# Nanobody variants against a DUF4352 protein

The starting design is a 122-residue nanobody modelled against strands and adjoining loops of a DUF4352 domain-containing protein from Thermomonosporaceae. It meets the target with its three CDR loops and one face of its framework.

Target sequence: MRLSTRLATTAAALLLAAGALTGCSPLGGESSSAGARSGGSAGEAVAEGEPGFDNTGEPVTKGTFDSPIAPGAKVDIAIMGLKVRGRLATLLTQFTPRIPPGGEDNPNPYELNGRNGLGTSLIDPVNLKRYVVVKDSGGKELETHDIFTHIANNQTGNFSYTFAAPPENVKAVDVQIGSWPTFRNIPVER

Starting design: QVQLVESGGALVQPGGSLRLSCAASGFTVSSYSMRWYRQAPGKEREWVATIFSGSDFTAYEDSVKGRFTISRDDARNTVYLQMNSLKPEDTAVYYCAKVDWSPGGWGFSMSWGQGTQVTVSS

The two are predicted to dock like this:
Amino acid sequence: MRLSTRLATTAAALLLAAGALTGCSPLGGESSSAGARSGGSAGEAVAEGEPGFDNTGEPVTKGTFDSPIAPGAKVDIAIMGLKVRGRLATLLTQFTPRIPPGGEDNPNPYELNGRNGLGTSLIDPVNLKRYVVVKDSGGKELETHDIFTHIANNQTGNFSYTFAAPPENVKAVDVQIGSWPTFRNIPVER
Amino acid sequence: QVQLVESGGALVQPGGSLRLSCAASGFTVSSYSMRWYRQAPGKEREWVATIFSGSDFTAYEDSVKGRFTISRDDARNTVYLQMNSLKPEDTAVYYCAKVDWSPGGWGFSMSWGQGTQVTVSS
């Protein structure tokens, strides 16, 4: 039973800082379950959305890629943006599984990547530096969990990843997600 | 209420230039990331350029780098797209968009204009 406090909340330890604007509403558990930890669930909070932020719109870039989950399966992956706030940068992405009839109806990104973790990272080609997802004080990655967060086939799910902010002189980075080709030249929005 | 109104689209020959405008009301353009997108017939809408909030920093899709320049005029609350060395493949409806990021950064929304048609042909 790993859902109860899922991803939402361990990205959530830093979400503690975001609580002020949301009226310090409990992200966790209930409304959007800053959920299950050992396995915390920022993904549940993202899945519920925030008032006025419906996650609709156009990406900066997107692609359709083969998915090893099943023969002929694809996944649409979109980079919506990379926004710096203070010392942190948050990458917002969207996944849409495209699995042929008879296949999995409700995959997670781990399965879409052939049962391997996504290892989502930023690459600064100017300073030759790789950024990995940061962890909260309890050691949990500030990200939408790639195993606990499911996406109905042919529907779009939101996945976020938080990194240390690149230096001010870095205007673009490359983004690496799973086994898929690198997304290049992603603007760092400050 | 938020409004974005694009203008300046026209028919132009290859190699020509156009300047698109995006007049904004209901918000201050310098306070938000503003983006241009375009949609060619039969294609999906694609990102073209961004001007970042509070700064002169800009970013461009690779095929337009060096030809297109995004800018803003805070006094007129307007964003521009200067397009030079136009090619037939630049033919599209061009849309201006305002980007709203959630405080936590894992949500966003966009507001769109109606678009302006750019046609590049001999």

Numbering is sequential along each chain and follows no antibody scheme. CDR1 reaches target Glu189, CDR2 lies along the target's C-terminal stretch, and CDR3 spreads across target Phe53, Arg85 and Leu92. The framework rests against target Glu58, Val60 and Pro187. All structures here are predicted, and every change in binding is computed from them rather than measured.

1. The first step is P103L in CDR3, where the proline rests on target Phe53 and its backbone hydrogen-bonds to target Arg85. Predicted affinity decreases sharply, so the starting design remains the incumbent, the best design so far. The variant cannot be placed reliably, perhaps because the loop depends on proline's rigid ring for its shape.

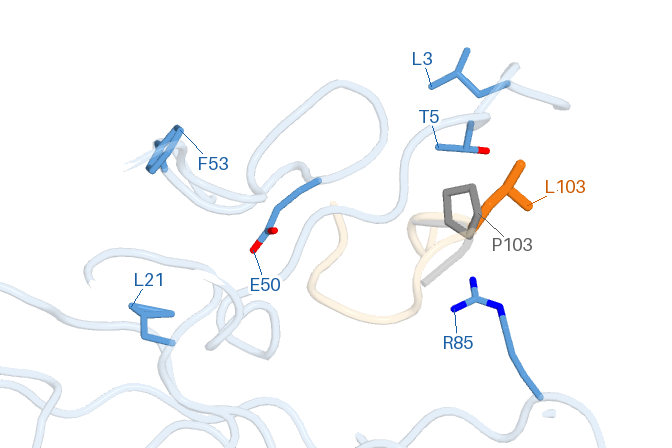
P103L is shown with target residues including Phe53 and Arg85, the old side chain in gray, the new one in orange and the target in blue. Each close-up shows one of several predicted models, with close polar atoms joined by dashes; the discussion ignores those that don't recur across predictions.

2. S102V replaces a CDR3 serine that touches target Phe53 and hydrogen-bonds to target Glu50 and, through its backbone, Arg85. Computed binding goes far down. No dependable binding pose emerges, and a branched side chain may be too bulky for this part of the loop.

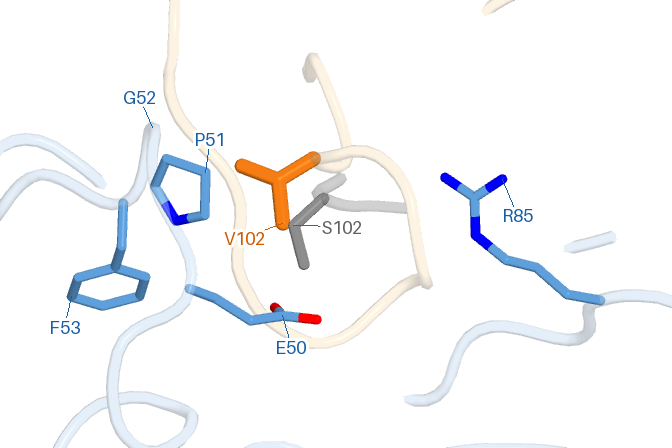
S102V is shown with target Glu50, Phe53 and Arg85.

3. In CDR2, F57D changes a phenylalanine that lies against target Lys171. The substitution is expected to enhance affinity and is carried forward. Asp57 keeps the contact and adds a salt bridge to the lysine, whose positive charge probably suits a carboxylate better than an aromatic ring.

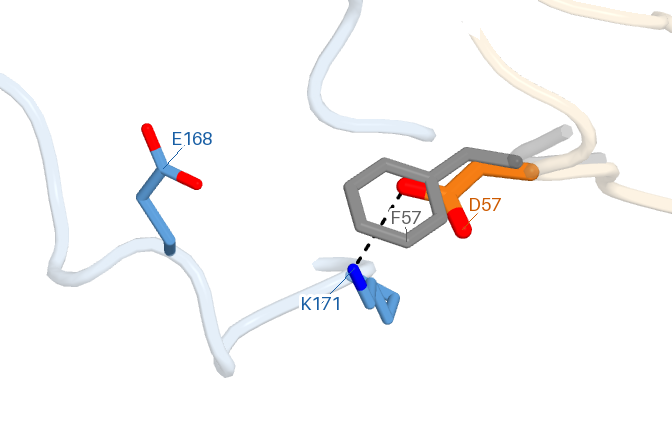
F57D appears with target Glu168 and Lys171.

4. D100N removes the charge from a CDR3 aspartate that only grazes target Phe53. The variant underperforms the incumbent in silico. Asn100 makes the same faint contact, but hydrogen bonds disappear between binder Tyr37 and the target Pro59 backbone, and between the binder Trp101 backbone and target Arg85. The aspartate may therefore help position other binder residues.

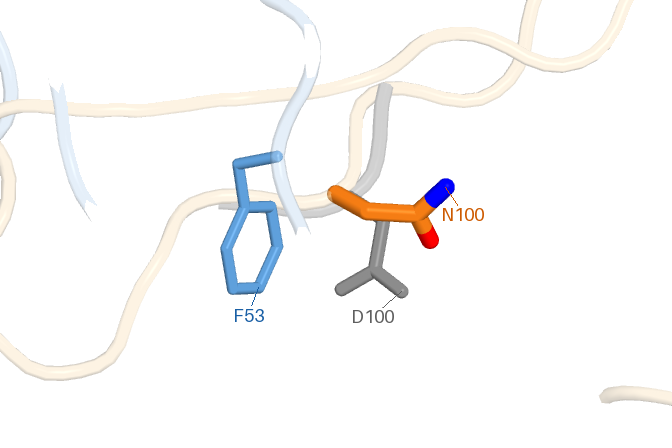
D100N is drawn beside target Phe53.

5. Phe108 in CDR3 sits against target Asn55, Met80 and Leu92, with its backbone hydrogen-bonded to Asn55. With F108V, the modelled interface deteriorates greatly. Valine retains the backbone bonds and the Leu92 contact but no longer packs against Asn55 or Met80, which suggests that it is too short to cover this partly hydrophobic patch.

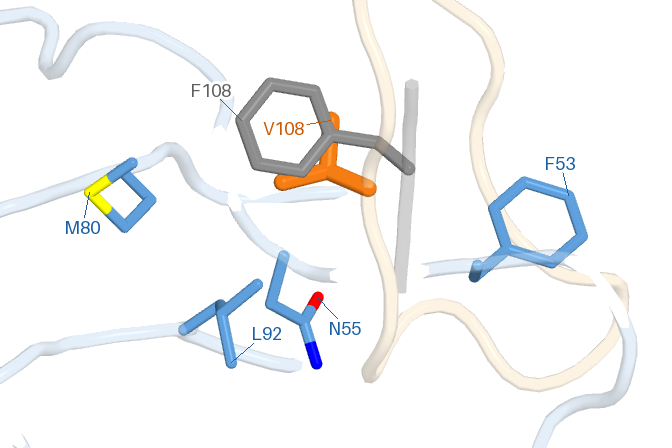
F108V appears among target Phe53, Asn55, Met80 and Leu92.

6. S102D puts an acid in place of the serine, which in the incumbent contacts target Phe53 and makes a backbone hydrogen bond to target Arg85. A large decrease in predicted affinity follows, and the binder's placement becomes uncertain. Since both valine and aspartate fare poorly, size or backbone preference may matter more here than polarity.

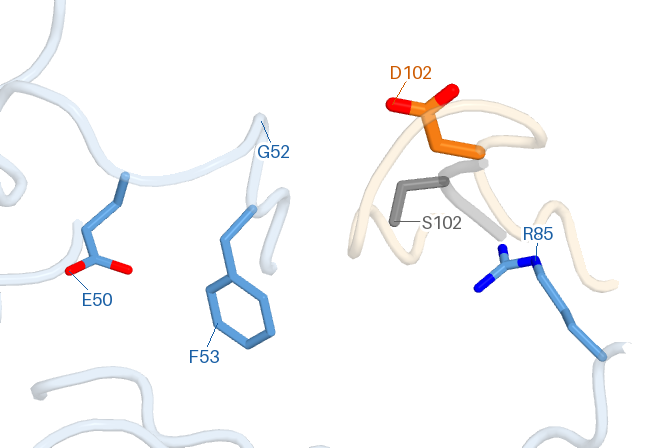
S102D is shown near target Glu50, Phe53 and Arg85.

7. R35V replaces the CDR1 arginine that forms a salt bridge with target Glu189 and a hydrogen bond to the target Met80 backbone. Computed binding goes down steeply, with no trustworthy pose to inspect. A likely cause is that valine has neither the charge nor the reach for these interactions.

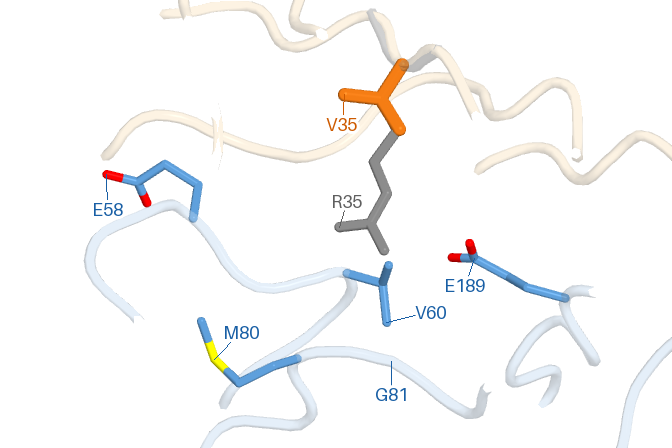
R35V is laid onto the earlier design's pose, with target Met80 and Glu189.

8. W101Q alters a CDR3 tryptophan that lies on target Gly81, Lys83, Leu92 and Glu189, and hydrogen-bonds to Glu189 and, by its backbone, target Arg85. This is expected to reduce affinity greatly. The resulting complex is too uncertain to interpret. Glutamine can donate a hydrogen bond, but presumably cannot replace the broad surface of the indole ring.

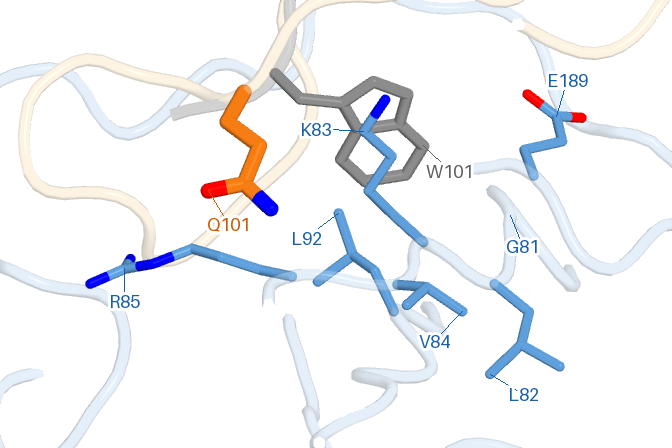
W101Q is drawn with target Gly81, Lys83, Leu92 and Glu189.

9. R35E reverses the charge of the arginine paired with target Glu189 and bonded to the target Met80 backbone. The variant underperforms by a wide margin in silico and finds no convincing placement. Glutamate could repel Glu189, although the valine result suggests that losing the arginine is damaging enough.

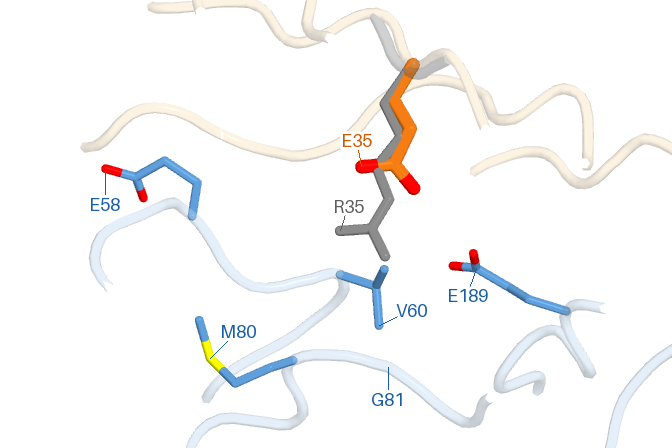
R35E is overlaid on the earlier design's pose, beside target Met80 and Glu189.

10. G105N adds a side chain to a CDR3 glycine that only brushes target Arg85 and Thr90. The modelled interface deteriorates severely. The binder shifts, leaving Asn105 in slight contact with target Leu92. Binder Trp101 and Pro103 lose their backbone bonds to Arg85, and Ser102 leaves target Phe53. Glycine may permit a turn that asparagine distorts.

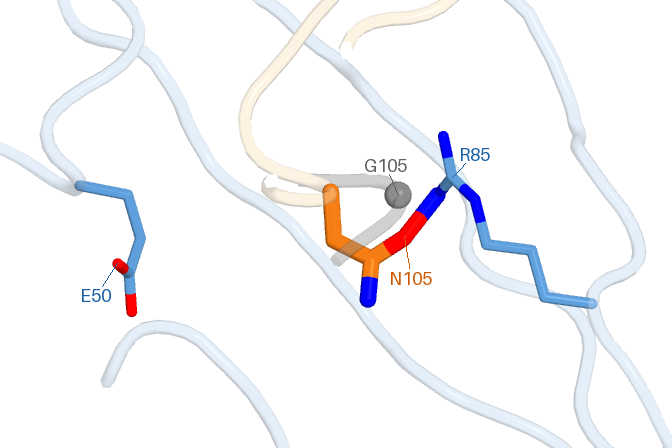
G105N appears with target Glu50 and Arg85.

11. P103L is now tried on the incumbent carrying Asp57, where the proline still touches target Phe53 and bonds through its backbone to target Arg85. Predicted affinity again decreases sharply. Leu103 makes no consistent target contact, and the binder also loses the Trp101 bond to Arg85, the Ser102 contact with Phe53 and the bond between the backbones of Phe108 and target Asn55. These scattered losses suggest that proline organizes the whole loop.

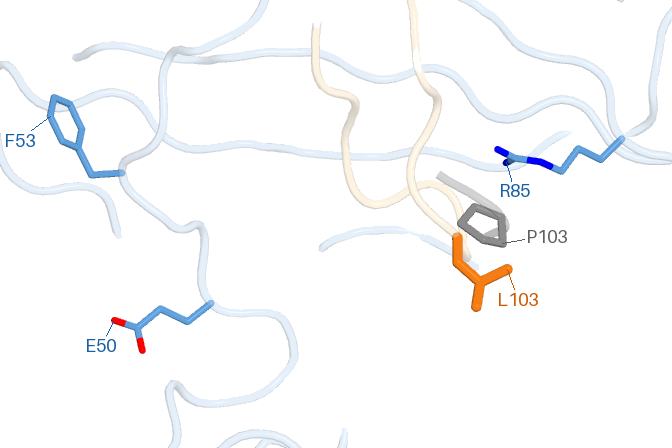
P103L is drawn with target Glu50, Phe53 and Arg85.

12. S53Y enlarges a CDR2 serine that hydrogen-bonds to the backbone of target Arg190. Computed binding goes down heavily, and the pose is left in doubt. Tyrosine also has a hydroxyl, but its ring probably carries that group too far out to make the same bond.

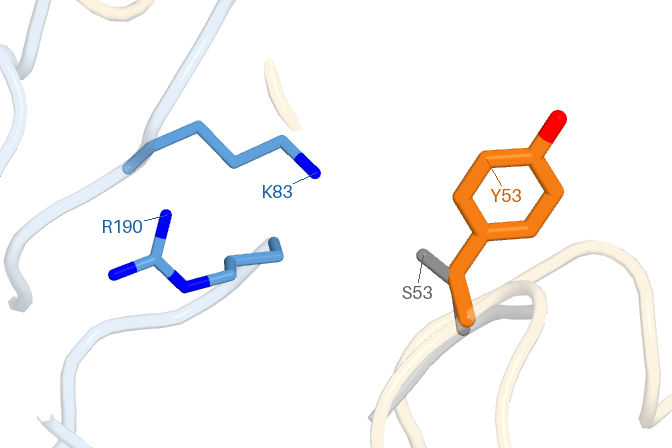
S53Y is shown with target Lys83 and Arg190.

13. W101D puts a small acid where the tryptophan spans target Gly81, Lys83, Leu92 and Glu189. In silico, it greatly underperforms the incumbent. No reliable arrangement is found, and as with glutamine, loss of the ring's packing is a plausible cause.

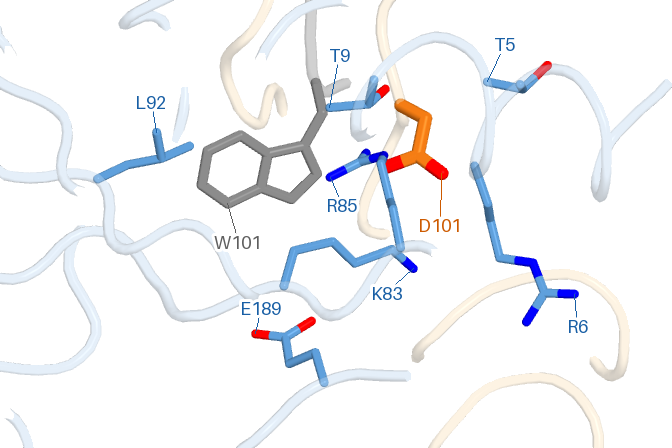
W101D appears with target residues including Lys83, Arg85, Leu92 and Glu189.

14. S102G removes the side chain from the serine that touches target Phe53 and is backbone-bonded to target Arg85. The modelled interface improves, and this variant becomes the incumbent. Gly102 gives up the Phe53 contact but keeps the Arg85 bond, while binder Gly107 gains a backbone hydrogen bond to target Glu50. Read alongside valine and aspartate, this suggests that a smaller, more flexible residue lets the loop settle against the target.

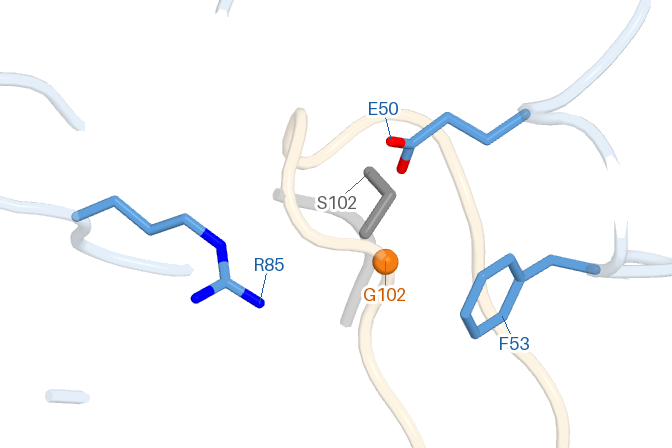
S102G is shown beside target Glu50, Phe53 and Arg85.

15. F52S exchanges a CDR2 ring lying across target Pro187, Val188 and Glu189 for a small polar side chain. Predicted affinity increases, and the substitution is kept. Ser52 hydrogen-bonds to the backbones of target Val188 and Arg190 and rests against the latter. Binder Thr50 now contacts Pro187 and Glu189, and the Ser53 backbone bonds to that of Arg190, although binder Glu44 and Trp101 lose packing on target Lys62 and Glu189 respectively. Removing the ring probably lets CDR2 approach the target's main chain.

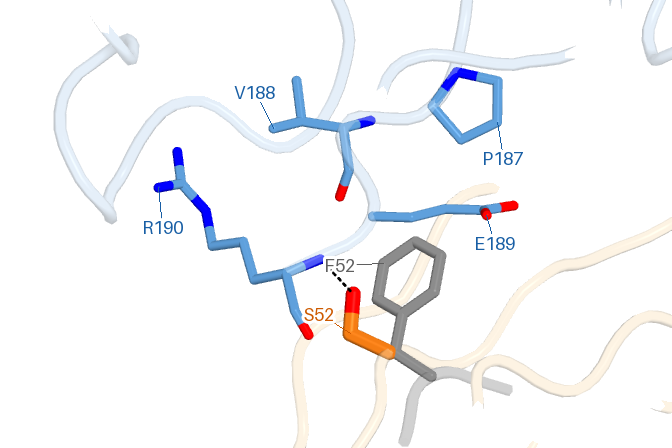
F52S is drawn with target Pro187, Val188, Glu189 and Arg190.

16. T58E changes a CDR2 threonine in marginal contact with target Lys171. Computed binding is essentially unchanged, so the incumbent stays. Glu58 likewise only skims the lysine, and binder Ser53 loses its main-chain bond to the target Arg190 backbone. Unlike position 57, this site seems poorly placed for a salt bridge.

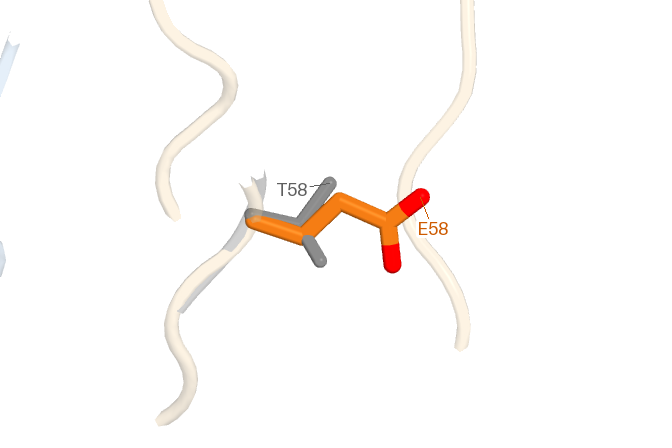
T58E is shown with no target residue close enough to draw.

17. S33R places arginine at a CDR1 serine that touches and hydrogen-bonds to target Glu189. The substitution is expected to reduce affinity by a large margin, and no credible pose results. Although the charge complements the glutamate, there may be no room for a long side chain where binder Arg35 and Trp101 already converge.

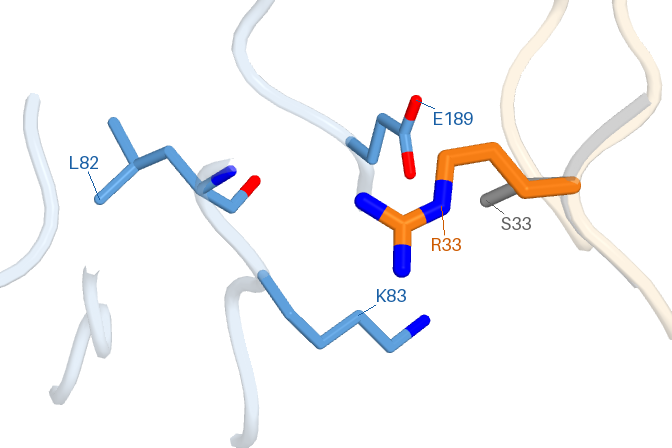
S33R is laid onto the earlier design's pose, with target Leu82, Lys83 and Glu189.

The best design overall is the incumbent from step 15, carrying F52S, F57D and S102G. It far outperforms the starting design in silico, and its interface is predicted with confidence.

Final design: QVQLVESGGALVQPGGSLRLSCAASGFTVSSYSMRWYRQAPGKEREWVATISSGSDDTAYEDSVKGRFTISRDDARNTVYLQMNSLKPEDTAVYYCAKVDWGPGGWGFSMSWGQGTQVTVSS

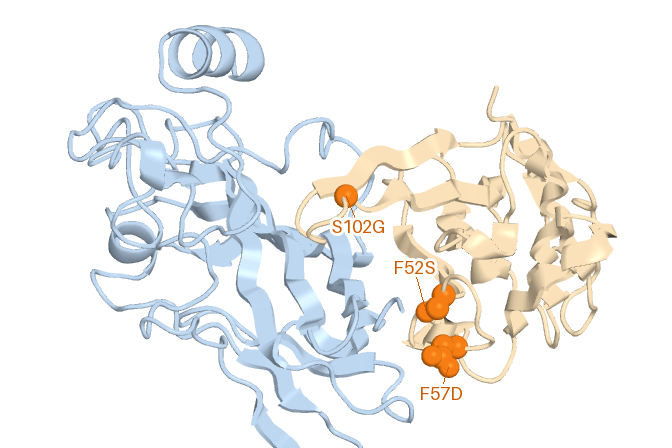
The final complex shows the target in pale blue and the binder in pale orange, with side chains that differ from the start as orange spheres.

Against this target, the predictions favor large aromatic side chains at binder positions 101 and 108, both contacting target Leu92. Between them they favor proline at 103 and glycine at 102 and 105, in a loop whose backbone hydrogen-bonds to target Arg85 and Glu50. Aspartate is preferred to asparagine at 100 despite little direct contact.

Near the target's C-terminus, they favor arginine at binder position 35 to pair with target Glu189, and small hydroxyl side chains at 33, 52 and 53 to bond with that glutamate and the neighbouring backbone. An acid suits position 57, which in the final model forms salt bridges with target Lys171 and Arg190. Framework residues such as Tyr37 and Trp47 also contact the target, but their preferences are untested. The changes to avoid, by these predictions, are adding bulk at 33, 53, 102 or 105, shrinking Trp101 or Phe108, and replacing Arg35 or Pro103.